# Designing a minibinder for thiamine phosphate synthase

The target is thiamine phosphate synthase from Alphaproteobacteria.

Target sequence: MAILPHLRRGSGVVLRDYDAGDRAAFAQKMAHMTRMHGLFLLVAGDAALAQKTGAQGLHLPQWQLLRMGRTQVGRLRAICGPGAILTAAAHDRTALRHAAYLGVDAAFISPVFSTSSHPQAVSLGPHRLARLMEATNIPVYALGGLNSQTMRRLPPGLAGCAAISGFADPLSRRAFLGNF

Starting binder sequence: MVRPIREELAREQVEEILRRARRAGRRRLAREFERAFRRMRRNPERILRGLFRLFRRAARRGFPPPPPVLILDYGD

Backbone model:
Amino acid sequence: MAILPHLRRGSGVVLRDYDAGDRAAFAQKMAHMTRMHGLFLLVAGDAALAQKTGAQGLHLPQWQLLRMGRTQVGRLRAICGPGAILTAAAHDRTALRHAAYLGVDAAFISPVFSTSSHPQAVSLGPHRLARLMEATNIPVYALGGLNSQTMRRLPPGLAGCAAISGFADPLSRRAFLGNF
Amino acid sequence: MVRPIREELAREQVEEILRRARRAGRRRLAREFERAFRRMRRNPERILRGLFRLFRRAARRGFPPPPPVLILDYGD
């Protein structure tokens, strides 16, 4: 919550915190705070919670994306409202094709670079990211290992960048916030 | 109806892109972005969905949108 006042107006926040003690109460507080600071709120995984909080949209982790058909997405949009955005984590061509089939409004692709949170995870790198971006018409946000050095390596044409607020690396957070 | 924070924030984002394109001398491109925003405004309930498509288009033309989406994982 401490980072929210420092974000530029029009930034978005995705609430992932599935294991929060009272997630509904936390989500309501996030909705209040994001509204106060001129930020978009997306709630991950739970369309009813997104609706209850007045969030601007719903985020699907990749495992949930891959289990959905168009009928189920239609139900999620009916719950969230006609103006709600739907985003998804989609890290390969198969997931991106499915996201396009479902009419997802934006895709998050990760990890692009190595992260301190998951140092052993295999990252895509800028070349594979660019190829995935060329394979889809969905707006793409890059996530994973973004800092002042790695951001210079990103291909052009991204709709934006994303970071997890739990980053232990203060230089990554500073570079992300200071550039925006 | 509520013409909410959604539309006001979308306008702010697009206006910044337009200012940058005009300052760079790209007036034809600025008019292209302006026309796209006018189309988005004709359906204000869906303006955020249109905004993401405009962001991609603008970024490919050298005018990346203002700030990124932040993902919070508060309960890790």

Every structure and effect on binding here is a computed estimate, not a measurement.

## The binder's strand, its flanking loops and helix 3

Binder Pro66, in the loop before the strand, rests against target Arg8. Is Pro66→Arg predicted to undermine what the starting design does well?

Result: No, it is predicted to build on it, and this mutant becomes the running best. Arg66 only grazes target Arg8, so the contacts do not explain the gain.

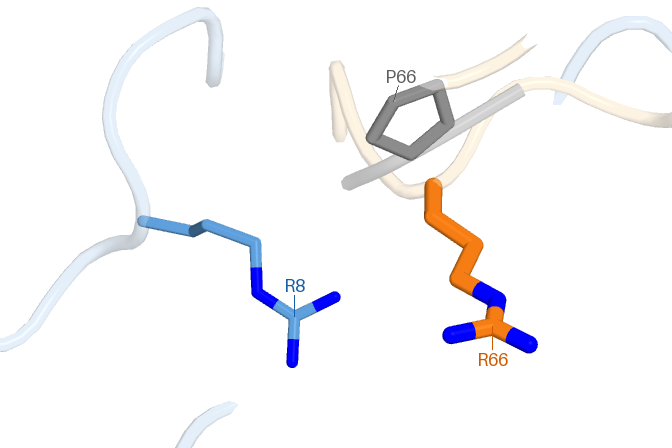
Pro66→Arg beside target Arg8, with the old side chain gray, the new one orange and target residues blue. In every panel, a dashed line is a polar contact in that particular model; a bond that most other predictions lack is treated as absent in the text.

Binder Ala59, in helix 3, touches target Gly157, while Asp73, just past the strand, brushes target Arg16, Asp17 and Ser165. What is the verdict on Ala59→Arg with Asp73→Asn?

Result: Detrimental, by prediction. Arg59 hydrogen-bonds to the backbone of target Thr136, and Asn73 meets target Arg16 and pairs backbones with Ala163. The binder shifts and loses contacts elsewhere, which may outweigh these additions.

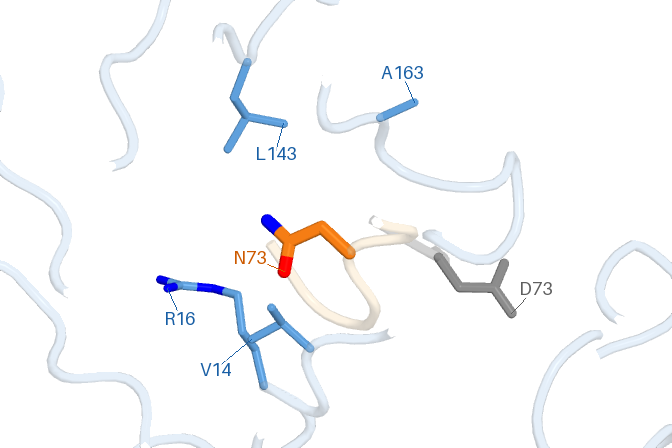
Asp73→Asn near target Val14, Arg16, Leu143 and Ala163, with the old binder overlaid on the new pose.

Binder Glu45, in helix 3, lightly touches target Pro82 and Gly83, and Arg66 skims target Arg8. Is binding expected to be tighter or looser after Glu45→Arg and Arg66→Pro?

Result: Much looser, in the prediction. Arg45 stays peripheral, and Pro66 settles back against target Arg8. Undoing the earlier mutation probably contributes, but the contacts hardly account for so large a drop.

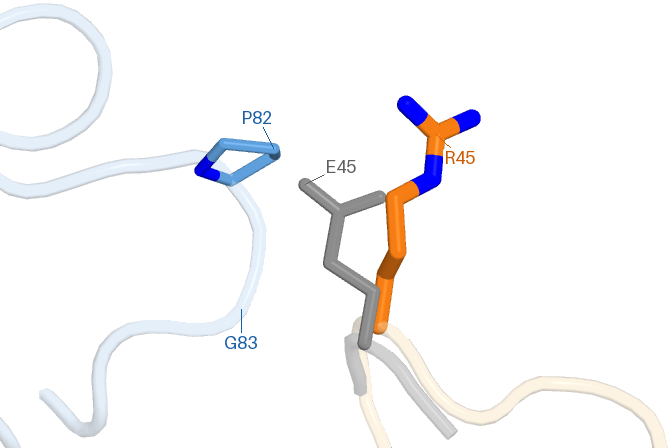
Glu45→Arg beside target Pro82 and Gly83.

Binder Pro68, just before the strand, grazes target Ser11 and Gly12, and Leu70, within it, grazes target Gly12, Val13 and Ala163. Can I order Pro68→Tyr with Leu70→Gly without expecting to lose binding?

Result: No, predicted binding drops. Tyr68 only brushes target Gly160 and Cys161, while Gly70 makes a backbone hydrogen bond with target Gly12. Glycine has no side chain to bury and may make the strand floppier, though either mutation could be responsible.

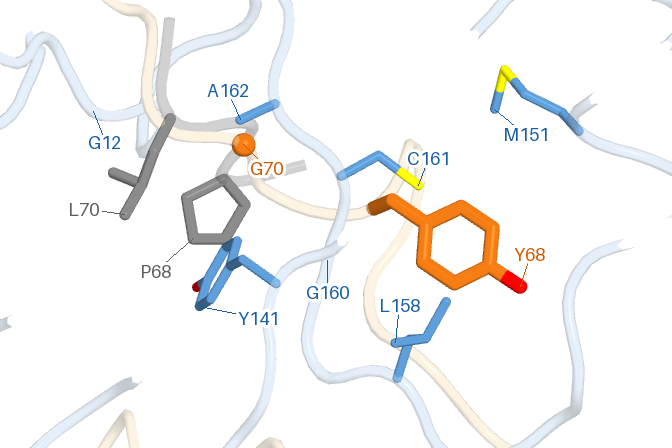
Pro68→Tyr and Leu70→Gly near target Gly12, Tyr141, Gly160 and Cys161.

Binder Arg49, in helix 3, lies against target Ile85 and forms a salt bridge with Asp105, despite the nearby positive charge of Arg77. Does Arg49→Trp make the modelled association less stable?

Result: Yes, it is predicted to be far less stable. No reliable pose emerges, so the new contacts are unknown. Tryptophan cannot form the salt bridge, which is a plausible cause.

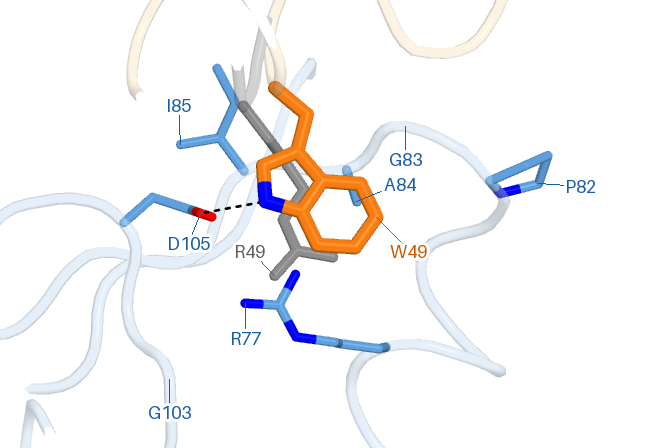
Arg49→Trp near target Arg77, Ile85 and Asp105.

Binder Pro67, in the loop, contacts target Arg8 and Ser11, while Ile71, in the strand, sits loosely by target Val14, Ala163 and Ser165. Is predicted binding lost with Pro67→Ser and Ile71→Met?

Result: No, a large gain is predicted, and this mutant becomes the running best. Ser67 hydrogen-bonds to the backbone of target Gly10. Met71 nestles among target Val14, Arg16, Phe108, Leu143, Ala162, Ala163 and Ile164, and pairs backbones with Ala163 and Ser165.

Flexible methionine may suit this largely hydrophobic pocket. However, Ile71 reached much of it in the starting design, and Ser67 may share the credit.

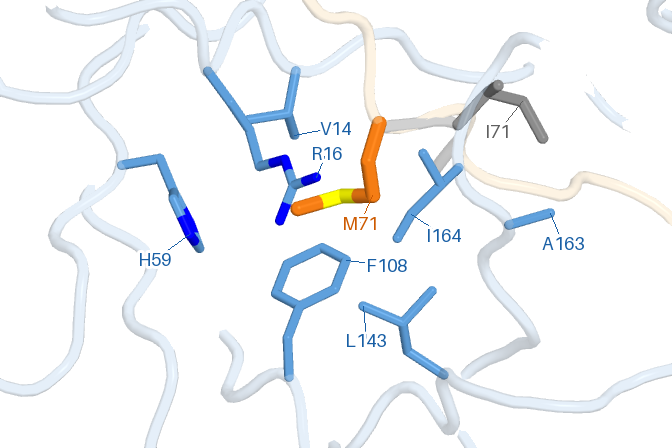
Ile71→Met among target Val14, Arg16, Phe108, Leu143 and Ile164.

## The strand's register and the helices beside it

Binder Leu9, in helix 1, touches target Arg9 and Gly38, and Ala59 touches target Gly157. In the strand, binder Val69 sits against target Gly12, Phe40, Phe108 and Tyr141, pairing backbones with Cys161 and Ala163. Are Leu9→Ile, Ala59→Val and Val69→Pro predicted to undermine the running best?

Result: Yes, the prediction is far worse, and the binder moves. Ile9 meets target Arg9 and Gly10, and Val59 meets target Asn137 and Pro139. Pro69 takes over its neighbor Pro68's contacts with target Gly12, Phe176 and Phe180. Proline has no backbone NH to donate, which may push the strand out of register, although the mutations are not tested separately.

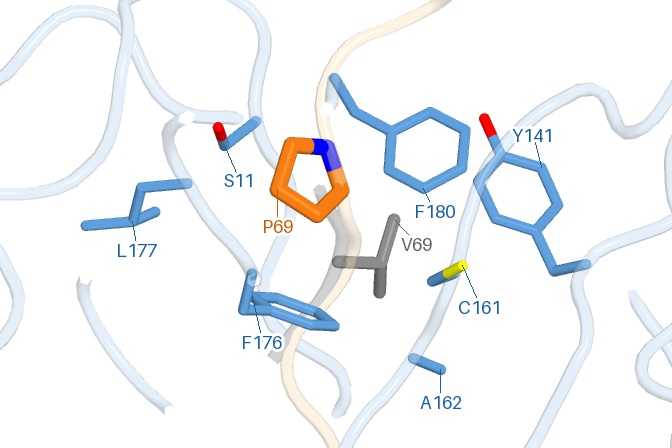
Val69→Pro near target Tyr141, Cys161, Phe176 and Phe180.

Binder Val69 again starts against target Phe40, Phe108 and Tyr141. What is the verdict on Val69→Asn alone?

Result: Strongly detrimental, as modelled. Asn69 keeps the backbone bond to target Cys161 but loses the one to Ala163, along with valine's packing. A polar amide probably suits this aromatic patch poorly, and asparagine favors strands less than valine does.

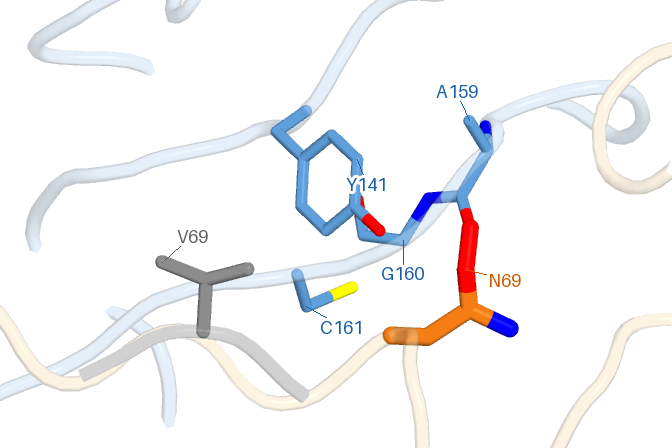
Val69→Asn near target Tyr141 and Cys161, with the old binder overlaid on the new pose.

Binder Arg56, in helix 3, lies across target Asn137 and Pro139, and Pro65, in the following loop, touches target Ala159. Is binding expected to be tighter or looser after Arg56→Ile and Pro65→Val?

Result: Far looser, by prediction. In a shifted pose, Ile56 contacts target Ile85, Asp105 and Pro139, while Val65 only skims target Arg8 and Ala159. Binder Glu12 also loses its salt bridge with target Arg9. Arginine's reach or proline's stiffness may help hold the original placement.

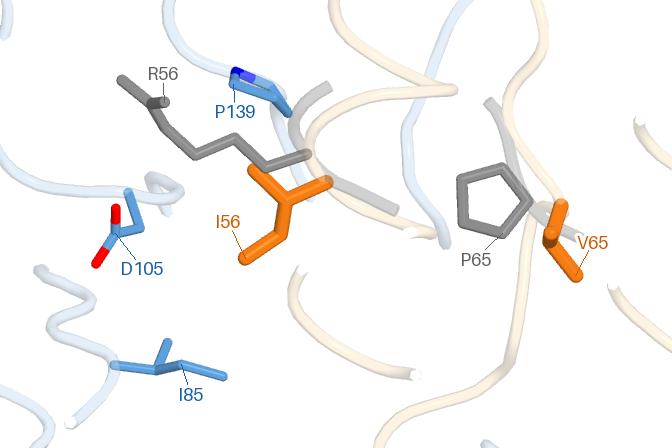
Arg56→Ile and Pro65→Val, with target Ile85, Asp105 and Pro139 drawn and the old binder overlaid on the new pose.

Binder Met1 brushes target Gln51 and Gly54, while Pro68 rests on target Phe176 and Phe180 and makes a backbone bond with Gly12. Can I order Met1→His with Pro68→Ser without expecting to lose binding?

Result: No, binding is predicted to fall. His1 finds no lasting contact. Ser68 keeps proline's partners and adds a hydrogen bond to target Ser11, so its contacts do not explain the decline. Proline's rigid, nonpolar ring may sit better on the phenylalanines.

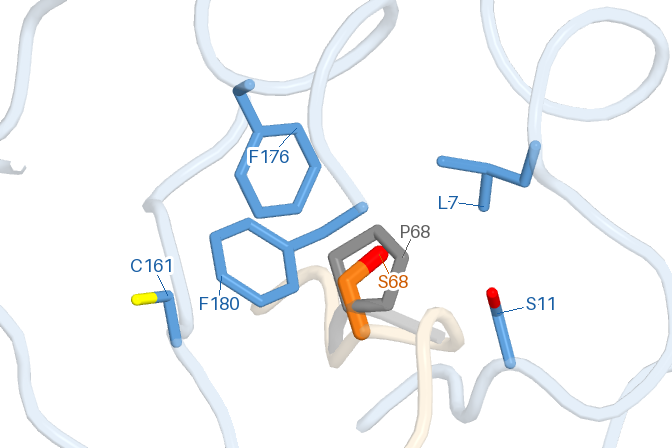
Pro68→Ser near target Ser11, Phe176 and Phe180.

Along helix 3, binder Arg49 bonds to target Asp105 and the Ala84 backbone, Phe55 touches target Ala159, and Arg60 grazes target Gly157. Do Arg49→Trp, Phe55→Tyr and Arg60→Ala make the modelled association less stable?

Result: Yes, predicted stability falls sharply. Tyr55 and Ala60 keep their predecessors' contacts, while Trp49 leans on target Asp105 with neither salt bridge nor hydrogen bond. Since Arg49→Trp also fares badly alone, it is the likeliest cause.

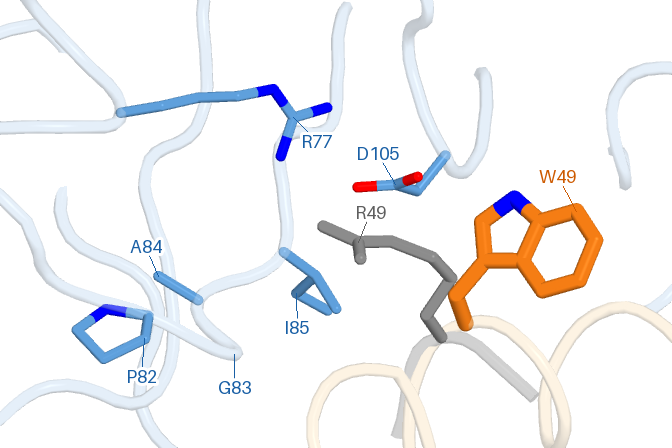
Arg49→Trp beside target Ala84, Ile85 and Asp105.

Binder Val69 occupies the target's aromatic patch, and Met71 fills the pocket by target Leu143. Is predicted binding lost with Val69→Pro and Met71→Ile?

Result: Yes, a steep decline is predicted. The pose changes, leaving Pro69 touching only target Tyr141. Ile71 moves onto target Gly12, Phe40, Phe108 and Tyr141, where valine sat. The strand appears to slip again, plausibly because proline disrupts its backbone pairing.

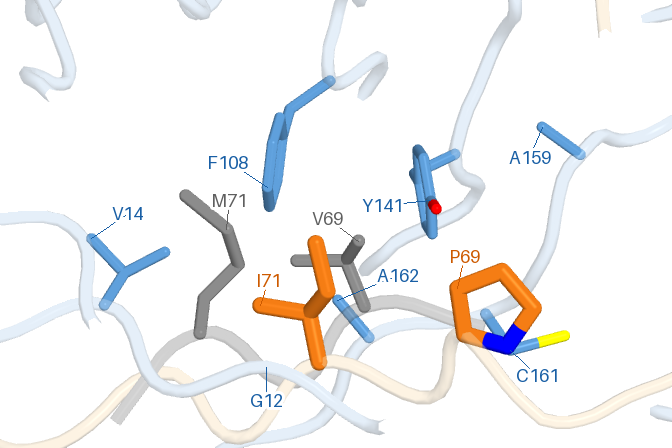
Val69→Pro and Met71→Ile near target Gly12, Phe108 and Tyr141, with the old binder overlaid on the new pose.

## The binder's N-terminal region and other contact points

Binder Arg3, in the opening loop, touches target Gly54 and hydrogen-bonds through its backbone with Ala55 and Gln56. Binder Arg56 covers target Asn137 and Pro139, and Ala59 meets target Gly157. Are Arg3→Lys, Arg56→Asn and Ala59→Thr predicted to undermine the running best?

Result: Yes, the predicted setback is large. Lys3 holds no steady contact. Asn56 touches target Pro139 and bonds to the Asn137 backbone, while Thr59 stays on target Gly157. Detachment of the opening loop may matter, but no single mutation can be blamed.

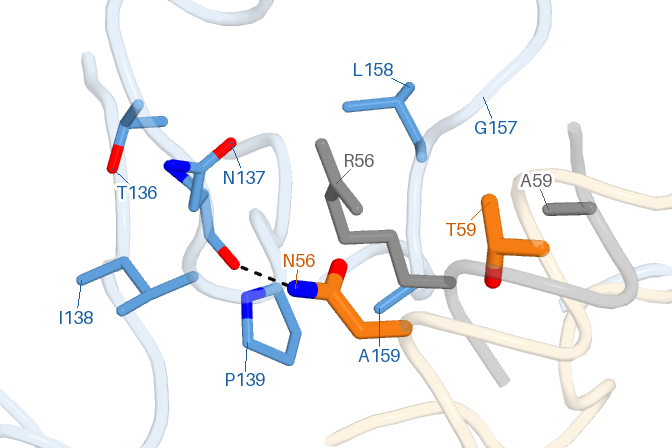
Arg56→Asn and Ala59→Thr near target Asn137, Pro139 and Gly157.

Binder Leu9 lies against target Arg9 and Gly38. What is the verdict on Leu9→Phe?

Result: It is predicted to be detrimental. Phe9 touches target Gly10 and Gly38 but leaves Arg9, and binder Val69 loses contact with target Phe40. The ring may be too bulky here, nudging other contacts out of place.

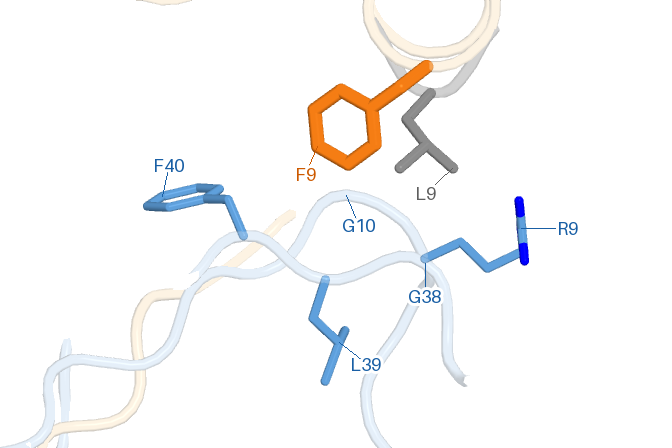
Leu9→Phe among target Arg9, Gly10, Gly38 and Phe40.

Binder Leu9 touches target Arg9 and Gly38, and the terminal Asp76 has no stable partner. Binder Leu70 contacts target Ile3, Leu7 and Ser165 and pairs backbones with Gly12 and Val14. Is binding expected to be tighter or looser after Leu9→Ile, Leu70→Met and Asp76→Arg?

Result: Tighter, by prediction, and this mutant becomes the running best. Ile9 keeps leucine's partners, and Arg76 just brushes target Gly166. Met70 retains the old contacts and adds target Ala163 and Phe176. Its longer chain may fill this hydrophobic space better, though its contribution is not isolated.

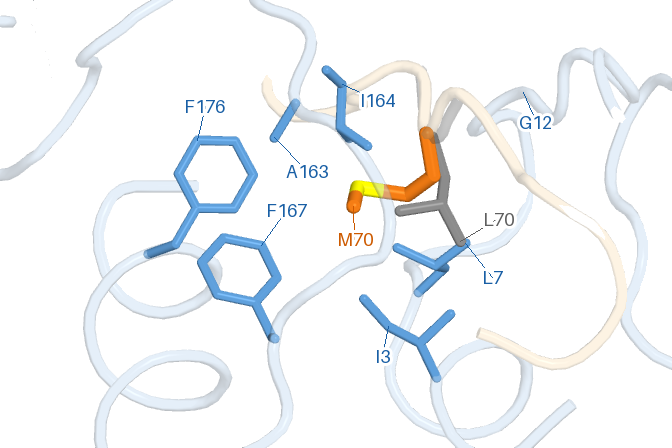
Leu70→Met among target Ile3, Leu7, Ala163 and Phe176.

## The whole interface

The best design carries Leu9→Ile, Pro66→Arg, Pro67→Ser, Leu70→Met, Ile71→Met and Asp76→Arg. It is predicted to bind far better than the starting design, with a confidently modelled interface.

Its sequence: MVRPIREEIAREQVEEILRRARRAGRRRLAREFERAFRRMRRNPERILRGLFRLFRRAARRGFPPRSPVMMLDYGR

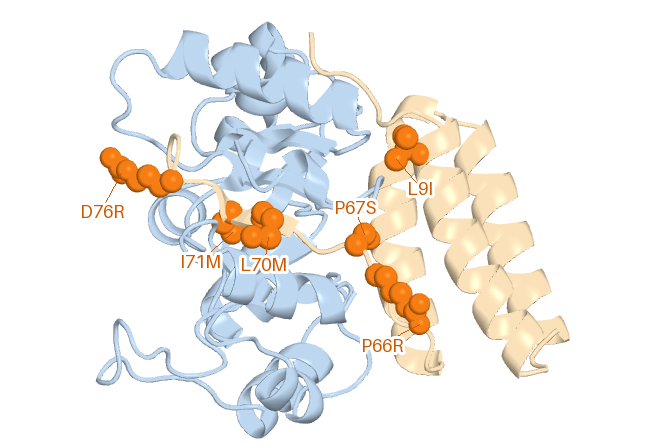
The final complex, with the target pale blue, the binder pale orange and side chains that differ from the start as orange spheres.

The predictions favor a hydrophobic binder strand that pairs with target Gly12, Val14 and Arg16 on one side and Cys161, Ala163 and Ser165 on the other. Valine suits binder position 69, against the target's aromatic patch. Methionines at 70 and 71 reach the nonpolar spaces by target Leu7 and Leu143, though each arrives alongside other mutations. In the preceding loop, Arg66, Ser67 and Pro68 are the favored combination.

In helix 3, the predictions favor keeping binder Arg49 opposite target Asp105, and probably Arg56 by target Pro139. Binder Leu48 and Phe52, never varied, pack against target Phe40 and Ile85. Helix 1 does best with an aliphatic side chain at position 9, with binder Glu12 forming a salt bridge to target Arg9.

The clearest things to avoid are asparagine at binder position 69, tryptophan at 49 and phenylalanine at 9. Proline at 69 and glycine at 70 are also suspect, as are combinations that shift the pose, which are consistently predicted to weaken binding.